# Mutating a nanobody against a probable 6-phosphogluconolactonase

The target is a probable 6-phosphogluconolactonase from flowering plants: MAFSGAKEDGREVKIYEYLDELSTDLAEYISELSEASVKERGVFAIALSGGSLISLIRKLCEAPYSKTVDWSKWYIFWVDERVVAKNHADSNYKLAKDGFLSKVPIVPSHVHSINDTVSAEKAAEDYEFVIRQLVRTRVISVSDVSDCPKFDLILLGMGPDGHIASLFPDHSILDEKDEWVTFVTDSPKPPPERITFTLPVINSASNVAVVVTGSSKAEAAHLAIDDVGPDVPSSPAKMVQPTKGKLIWYLDKAAASKLDCTKFSE

The starting nanobody, numbered sequentially: QVQLVETGGGLVQPGGSLKLSCAASGSISRIFGMGWYRQAPGKQRELVATMSSHVGPLSEDSVKGRFTISRDNAKNTVYLQMNSLKPEDTAVYYCNADRRRRGDEDYWGQGTQVTVSS

All structures and binding changes here are computed predictions, not measurements.

## 1. V55K+D106Y

Val55 in CDR2 rests against the target's Asp126 and Phe129, while Asp106 in CDR3 forms a salt bridge with its Arg136. Does V55K+D106Y raise, lower or preserve binding?

It sharply lowers predicted binding, leaving no reliable pose. Losing both a nonpolar contact and a charge pair may be why. The starting design remains the template.

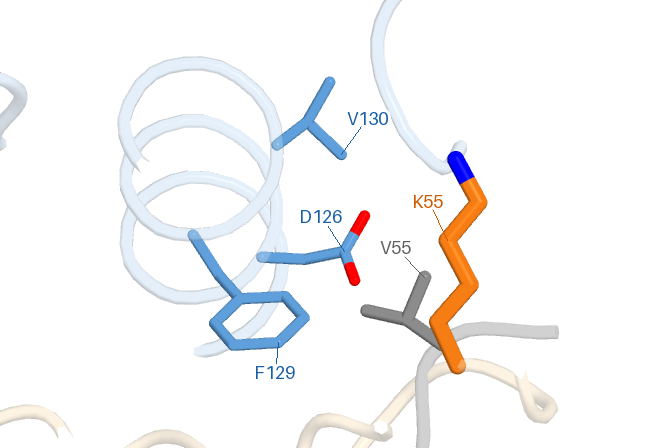
V55K near the target's Asp126 and Phe129, with the old side chain gray, the new one orange and target residues blue. These views use one predicted model apiece and draw its polar contacts as dashes; the description keeps to bonds found in a majority of the models.

## 2. F32M+G33Q+D106E

In CDR1, Phe32 lies against the target's Glu125 and Phe129, and Gly33 grazes Phe129. Asp106 pairs with the target's Arg136. Would F32M+G33Q+D106E strengthen, weaken or preserve binding?

It weakens it greatly, by this estimate, and no convincing complex emerges. Removing an aromatic ring while crowding the glycine's spot could spoil the fit around Phe129.

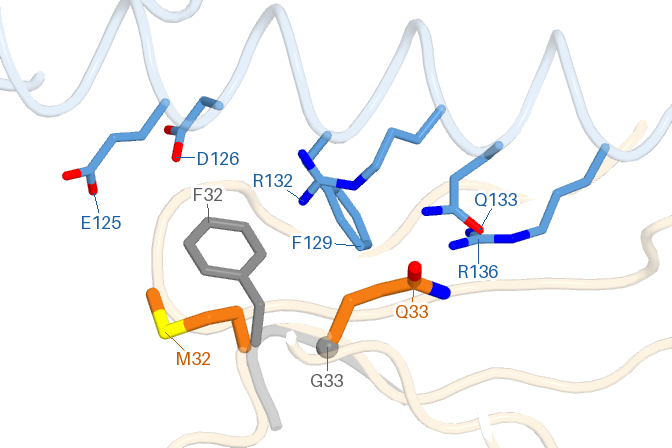
F32M+G33Q laid onto the template's pose near the target's Glu125 and Phe129.

## 3. D98E+R101G

CDR3's Asp98 forms salt bridges with the target's Arg132 and Arg136, hydrogen-bonds to Gln133 and touches Phe129. The binder's Arg101 has no stable contact. Does D98E+R101G undermine what the template does well?

Yes, predicted binding falls steeply and the pose becomes uncertain. Glutamate may reach too far, or glycine may loosen the loop.

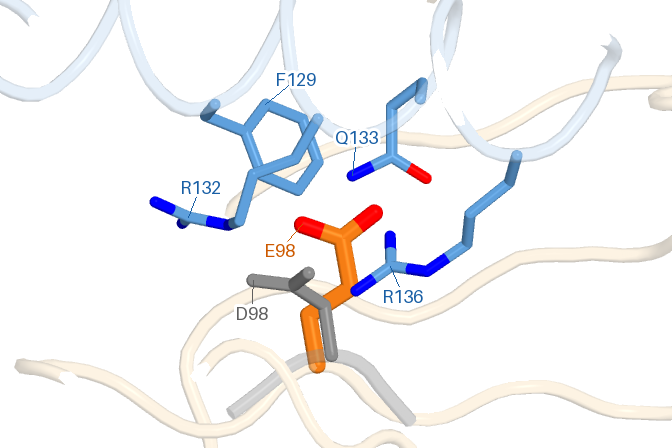
D98E laid onto the template's pose beside the target's Arg132, Gln133 and Arg136.

## 4. T50V+L58K+R99F

In CDR2, Thr50 meets the target's Phe129 and Gln133, and Leu58 its Val130. CDR3's Arg99 brushes the target's Arg132. Does T50V+L58K+R99F raise, lower or preserve binding?

It roughly preserves predicted binding, and the template stays. Val50 keeps threonine's contacts, suggesting that shape matters more there than the hydroxyl. Lys58 only skims the target's His112, and Phe99 its Arg132 and Arg136.

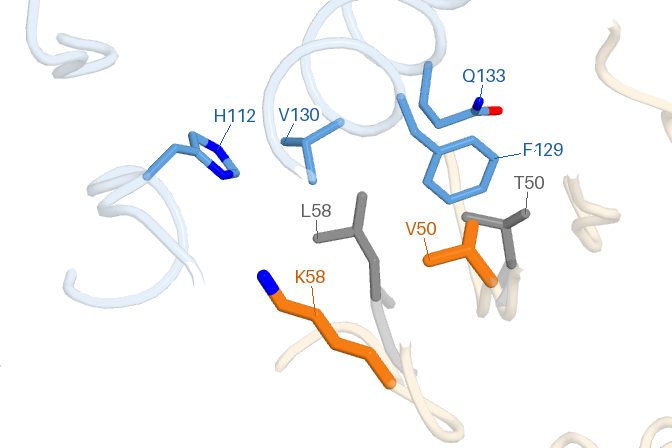
T50V+L58K with the target's His112, Phe129, Val130 and Gln133.

## 5. L58F+D98Q+R99T

Leu58 touches the target's Val130, Asp98 bridges its Arg132 and Arg136, and Arg99 grazes Arg132. Would L58F+D98Q+R99T strengthen, weaken or preserve binding?

It strengthens it, by this estimate, and becomes the template. The pose shifts and Phe58 reaches the target's Thr137. Gln98 gives up the salt bridges but still hydrogen-bonds to the target's Gln133, while Thr99 gains a backbone hydrogen bond to Arg132. Together, the changes seem to seat the binder better along this helix.

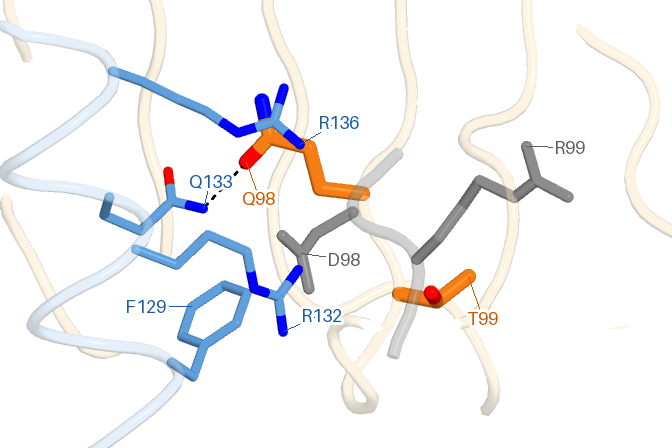
D98Q+R99T beside the target's Arg132, Gln133 and Arg136.

## 6. S53R+G56V

Neither Ser53 nor Gly56, both in CDR2, has a lasting target contact. Does S53R+G56V undermine the template's strengths?

No, it builds on them with a large predicted gain, and becomes the template. The pose shifts again. Arg53 forms a salt bridge with the target's Glu125, and Val56 nestles against Asn115 and Asp126. Two idle positions now supply complementary charge and packing, which probably explains the gain, though their shares are unknown.

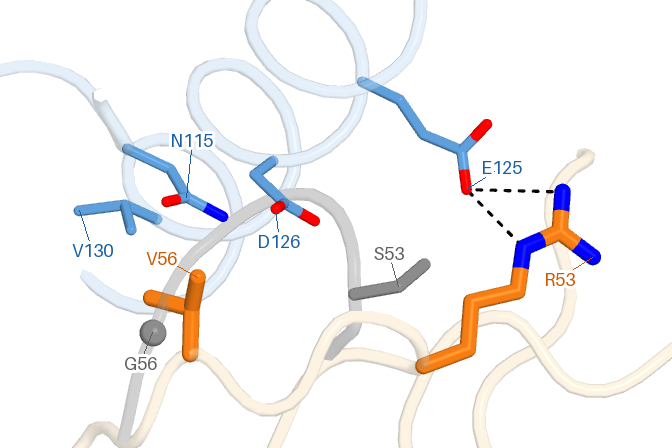
S53R+G56V, with the old binder laid onto the new pose, near the target's Asn115, Glu125 and Asp126.

## 7. H54Y+Q98L

CDR2's His54 sits against the target's Lys122, Glu125 and Asp126, hydrogen-bonding to Asp126. Gln98 bonds to the target's Gln133 and touches Arg136. Does H54Y+Q98L raise, lower or preserve binding?

It lowers predicted binding substantially. Tyr54 bonds to Glu125 instead, and Leu98 moves against the target's Phe129 and Arg132. Leucine's side chain cannot hydrogen-bond, so packing may be a poor substitute here.

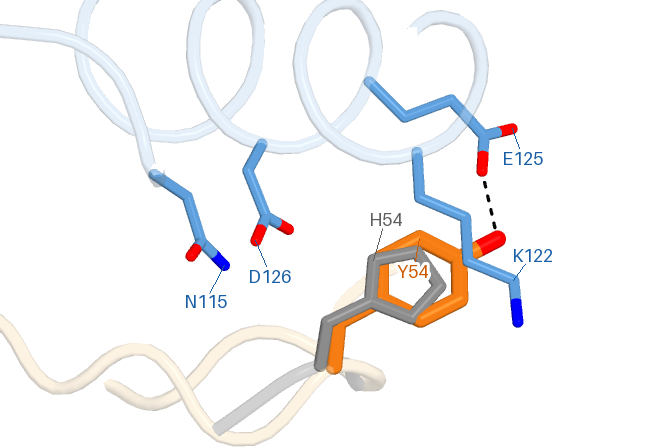
H54Y among the target's Lys122, Glu125 and Asp126.

## 8. Q98L+D104Y

Gln98 contacts the target's Gln133 and Arg136, while CDR3's Asp104 has no steady partner. Would Q98L+D104Y strengthen, weaken or preserve binding?

It weakens it greatly, by this estimate. Tyr104 bonds to the target's Glu128 and leans on Arg132, but Leu98 makes only glancing contact. The binder's Thr99 and Arg100 lose their backbone bonds to Arg132, probably outweighing the new contacts.

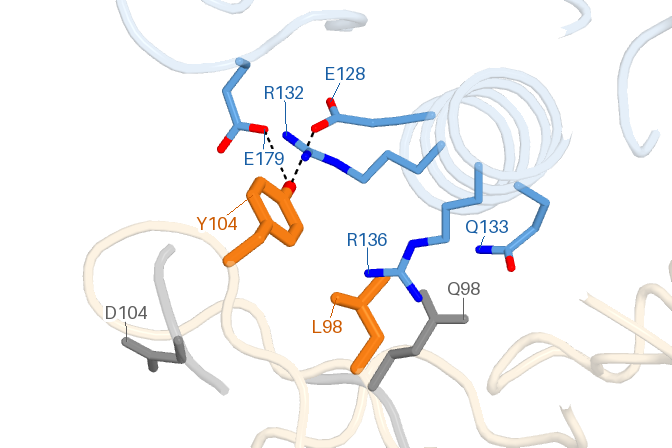
Q98L+D104Y near the target's Glu128, Arg132 and Gln133.

## 9. S52F+Q98D

CDR2's Ser52 hydrogen-bonds to the target's Asp126 and touches Phe129, and Gln98 bonds to its Gln133. Does S52F+Q98D undermine the template?

Yes, the predicted loss is large, with no dependable pose. The starting design accommodated Asp98, so suspicion falls more on the bulky ring replacing a small polar serine.

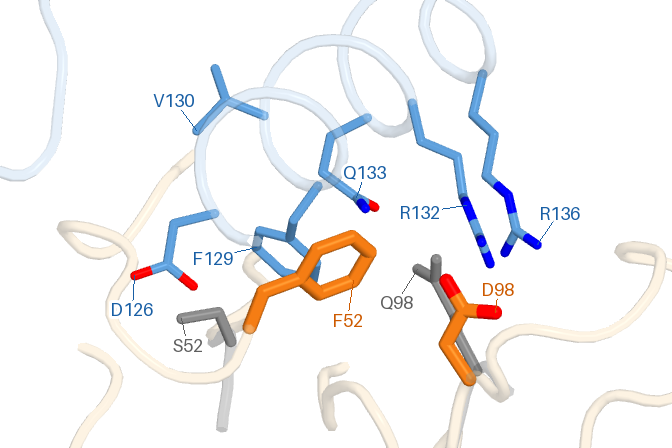
S52F+Q98D laid onto the template's pose near the target's Asp126, Phe129 and Gln133.

## 10. H54Y+R100K+D104Y

His54 bonds to the target's Asp126, and Asp104 is unpartnered. CDR3's Arg100 makes a backbone bond to the target's Arg132 and a salt bridge with Glu179. Does H54Y+R100K+D104Y raise, lower or preserve binding?

It sharply lowers predicted binding. Tyr54 and Lys100 both turn to the target's Glu125, while Tyr104 lies against Phe129 and Arg132. Thr99 loses its backbone bond too, suggesting an unseated CDR3.

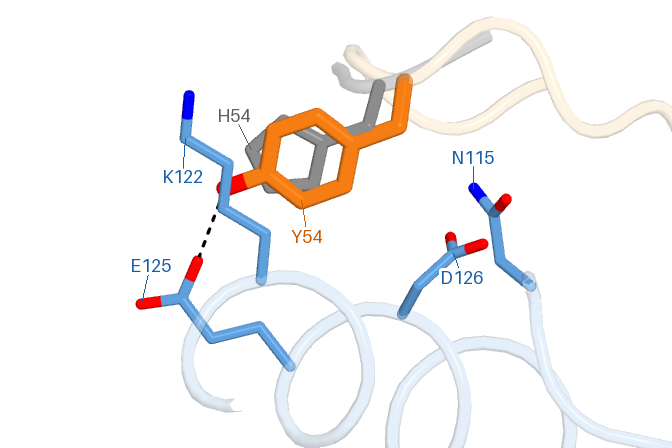
H54Y beside the target's Glu125 and Asp126.

## 11. H54Y+D104Y

Again His54 starts out bonded to the target's Asp126, and Asp104 is free. With Arg100 retained, would H54Y+D104Y strengthen, weaken or preserve binding?

It still weakens it greatly, by this estimate, so the previous drop does not require R100K. Tyr54 switches to the target's Glu125. Tyr104 settles on Arg132, perhaps displacing the binder's Phe32, Thr99 and Arg100, which lose their holds on it.

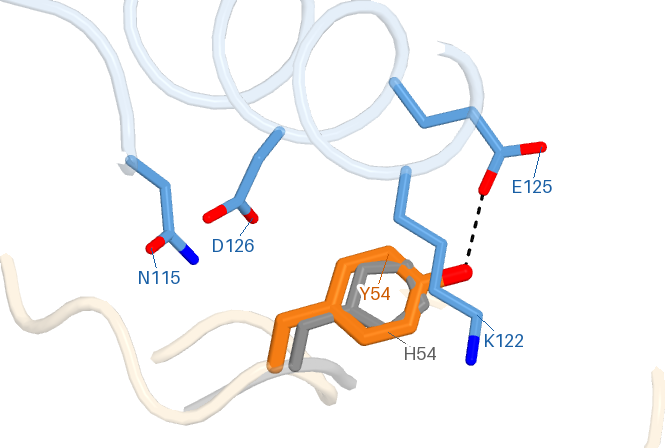
H54Y with the target's Lys122, Glu125 and Asp126.

## 12. Q98L+T99V+D104Y

Gln98 bonds to the target's Gln133, Thr99 makes a backbone bond to its Arg132, and Asp104 has no regular contact. Does Q98L+T99V+D104Y undermine the template?

Yes, heavily, in the prediction. Leu98 touches the target's Phe129, Val99 disengages, and Tyr104 meets Glu128 and Arg132. These greasier side chains seem ill suited to such a charged surface.

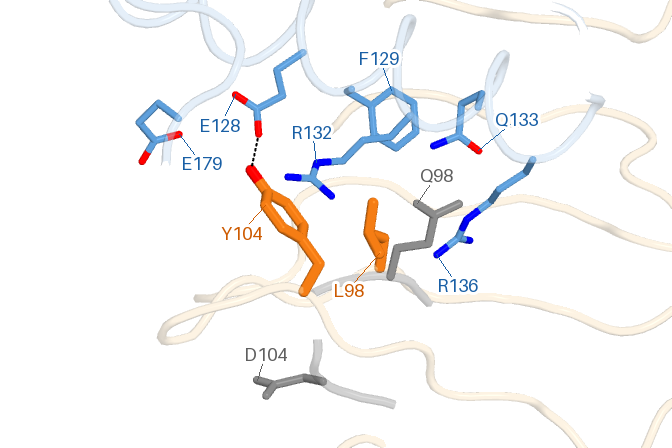
Q98L+D104Y near the target's Glu128, Phe129 and Arg132.

## 13. F32R+D106N

Phe32 fits against the target's Glu125, Phe129 and Arg132, and Asp106 pairs with its Arg136. Does F32R+D106N raise, lower or preserve binding?

It lowers predicted binding steeply. Arg32 forms salt bridges with the target's Glu128 and Glu179, while Asn106 keeps only a hydrogen bond to Arg136. The new charge pairs apparently cannot repay the lost aromatic packing and original salt bridge.

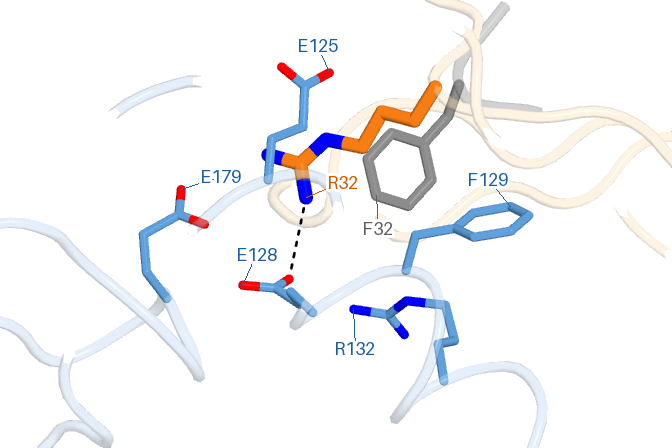
F32R among the target's Glu128, Phe129 and Glu179.

## 14. H54Y+F58V+D104Y

His54 bonds to the target's Asp126, Phe58 covers its Gln133, Leu134 and Thr137, and Asp104 is unengaged. Would H54Y+F58V+D104Y strengthen, weaken or preserve binding?

It weakens it, by this estimate, though less than H54Y+D104Y alone. The tyrosines behave as in trial 11, and Val58 touches the target's Val130 and Gln133. The contacts do not explain why valine softens the loss.

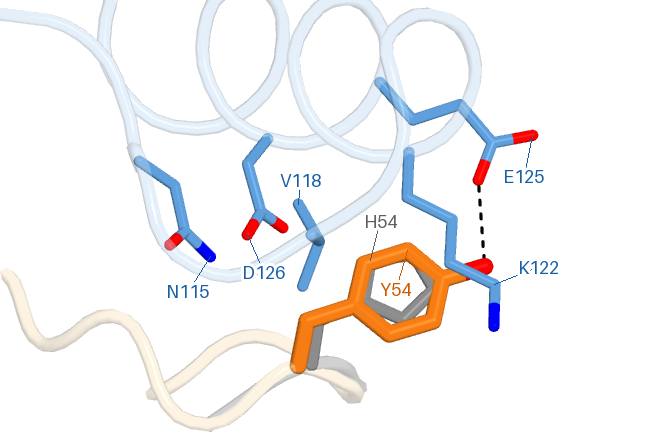
H54Y near the target's Lys122, Glu125 and Asp126.

## 15. I31F+Q98L+D104Y

CDR1's Ile31 and CDR3's Asp104 lack steady contacts, while Gln98 bonds to the target's Gln133. Does I31F+Q98L+D104Y undermine the template?

Yes, predicted binding drops a long way. Phe31 finds no partner, and Leu98 and Tyr104 merely brush the target. Both backbone bonds to its Arg132 vanish again, a likely cause.

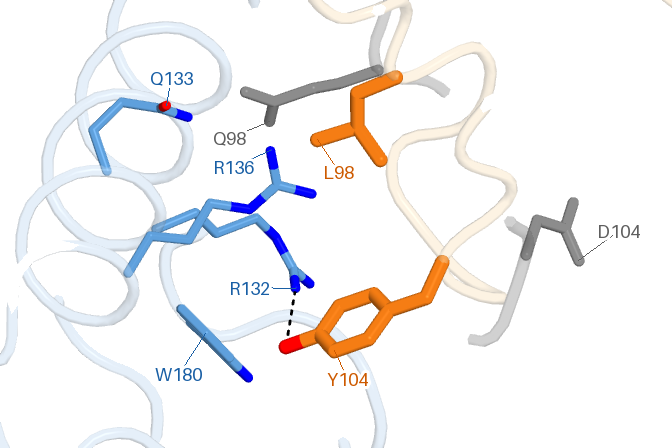
Q98L+D104Y near the target's Arg132, Arg136 and Trp180.

## 16. H54I+F58A+D106W

His54 bonds to the target's Asp126, Phe58 spans its Gln133, Leu134 and Thr137, and Asp106 pairs with its Arg136. Does H54I+F58A+D106W raise, lower or preserve binding?

It greatly lowers predicted binding, leaving no credible pose. Removing a hydrogen bond, a broad ring and a salt bridge together is probably too much.

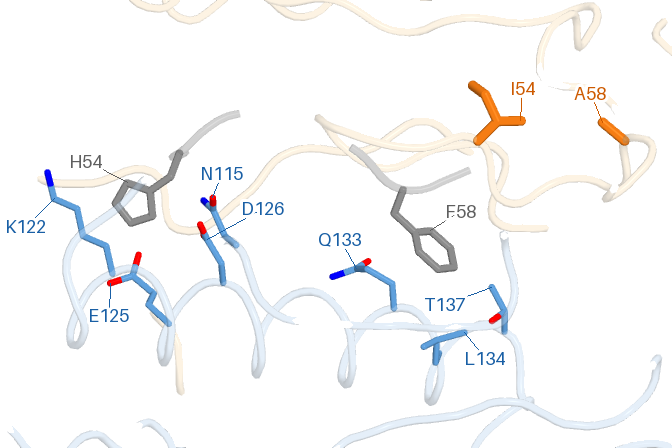
H54I+F58A laid onto the template's pose near the target's Asp126, Leu134 and Thr137.

## What this target wants

The best design is the template from trial 6, carrying S53R+G56V+L58F+D98Q+R99T: QVQLVETGGGLVQPGGSLKLSCAASGSISRIFGMGWYRQAPGKQRELVATMSRHVVPFSEDSVKGRFTISRDNAKNTVYLQMNSLKPEDTAVYYCNAQTRRRGDEDYWGQGTQVTVSS

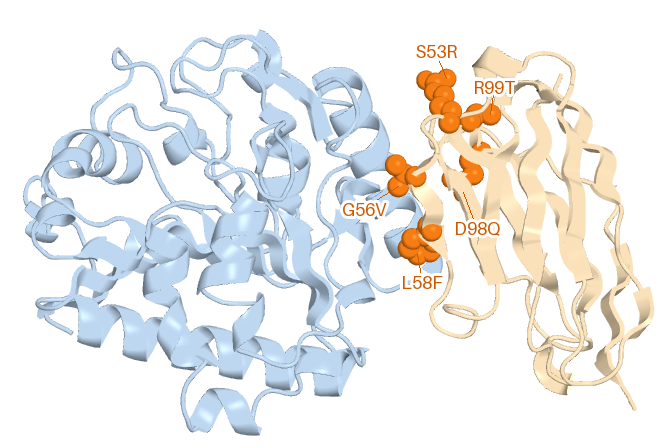
The final complex, with the target pale blue, the binder pale orange and the mutated side chains as orange spheres.

This design has a confidently modelled interface and far stronger predicted binding than the start. It mainly grips the target's helix from Lys122 to Thr137. Because mutations come in groups, preferences at single positions are inferences.

Near the helix's acidic stretch, the predictions favor a positive Arg53 facing the target's Glu125, small Ser52 and polar His54 bonding to Asp126, and compact Val56 alongside. They favor aromatic Phe32 against the target's Phe129, with Phe58 near Leu134 and Thr137, though the case for that second ring is weaker.

In CDR3, they favor neutral, polar Gln98 for the target's Gln133, backbone bonds from Thr99 and Arg100 to Arg132, and acidic Asp106 for Arg136. The binder's Arg100 and Arg102 also pair with the target's Glu179 and Glu128, respectively.

The predictions disfavor combinations that include Tyr54, Leu98 or Tyr104, put bulk at positions 33 or 52, or replace Phe32 or Asp106. New contacts tend not to pay when they cost the existing hold on the target's Asp126, Arg132 and Gln133.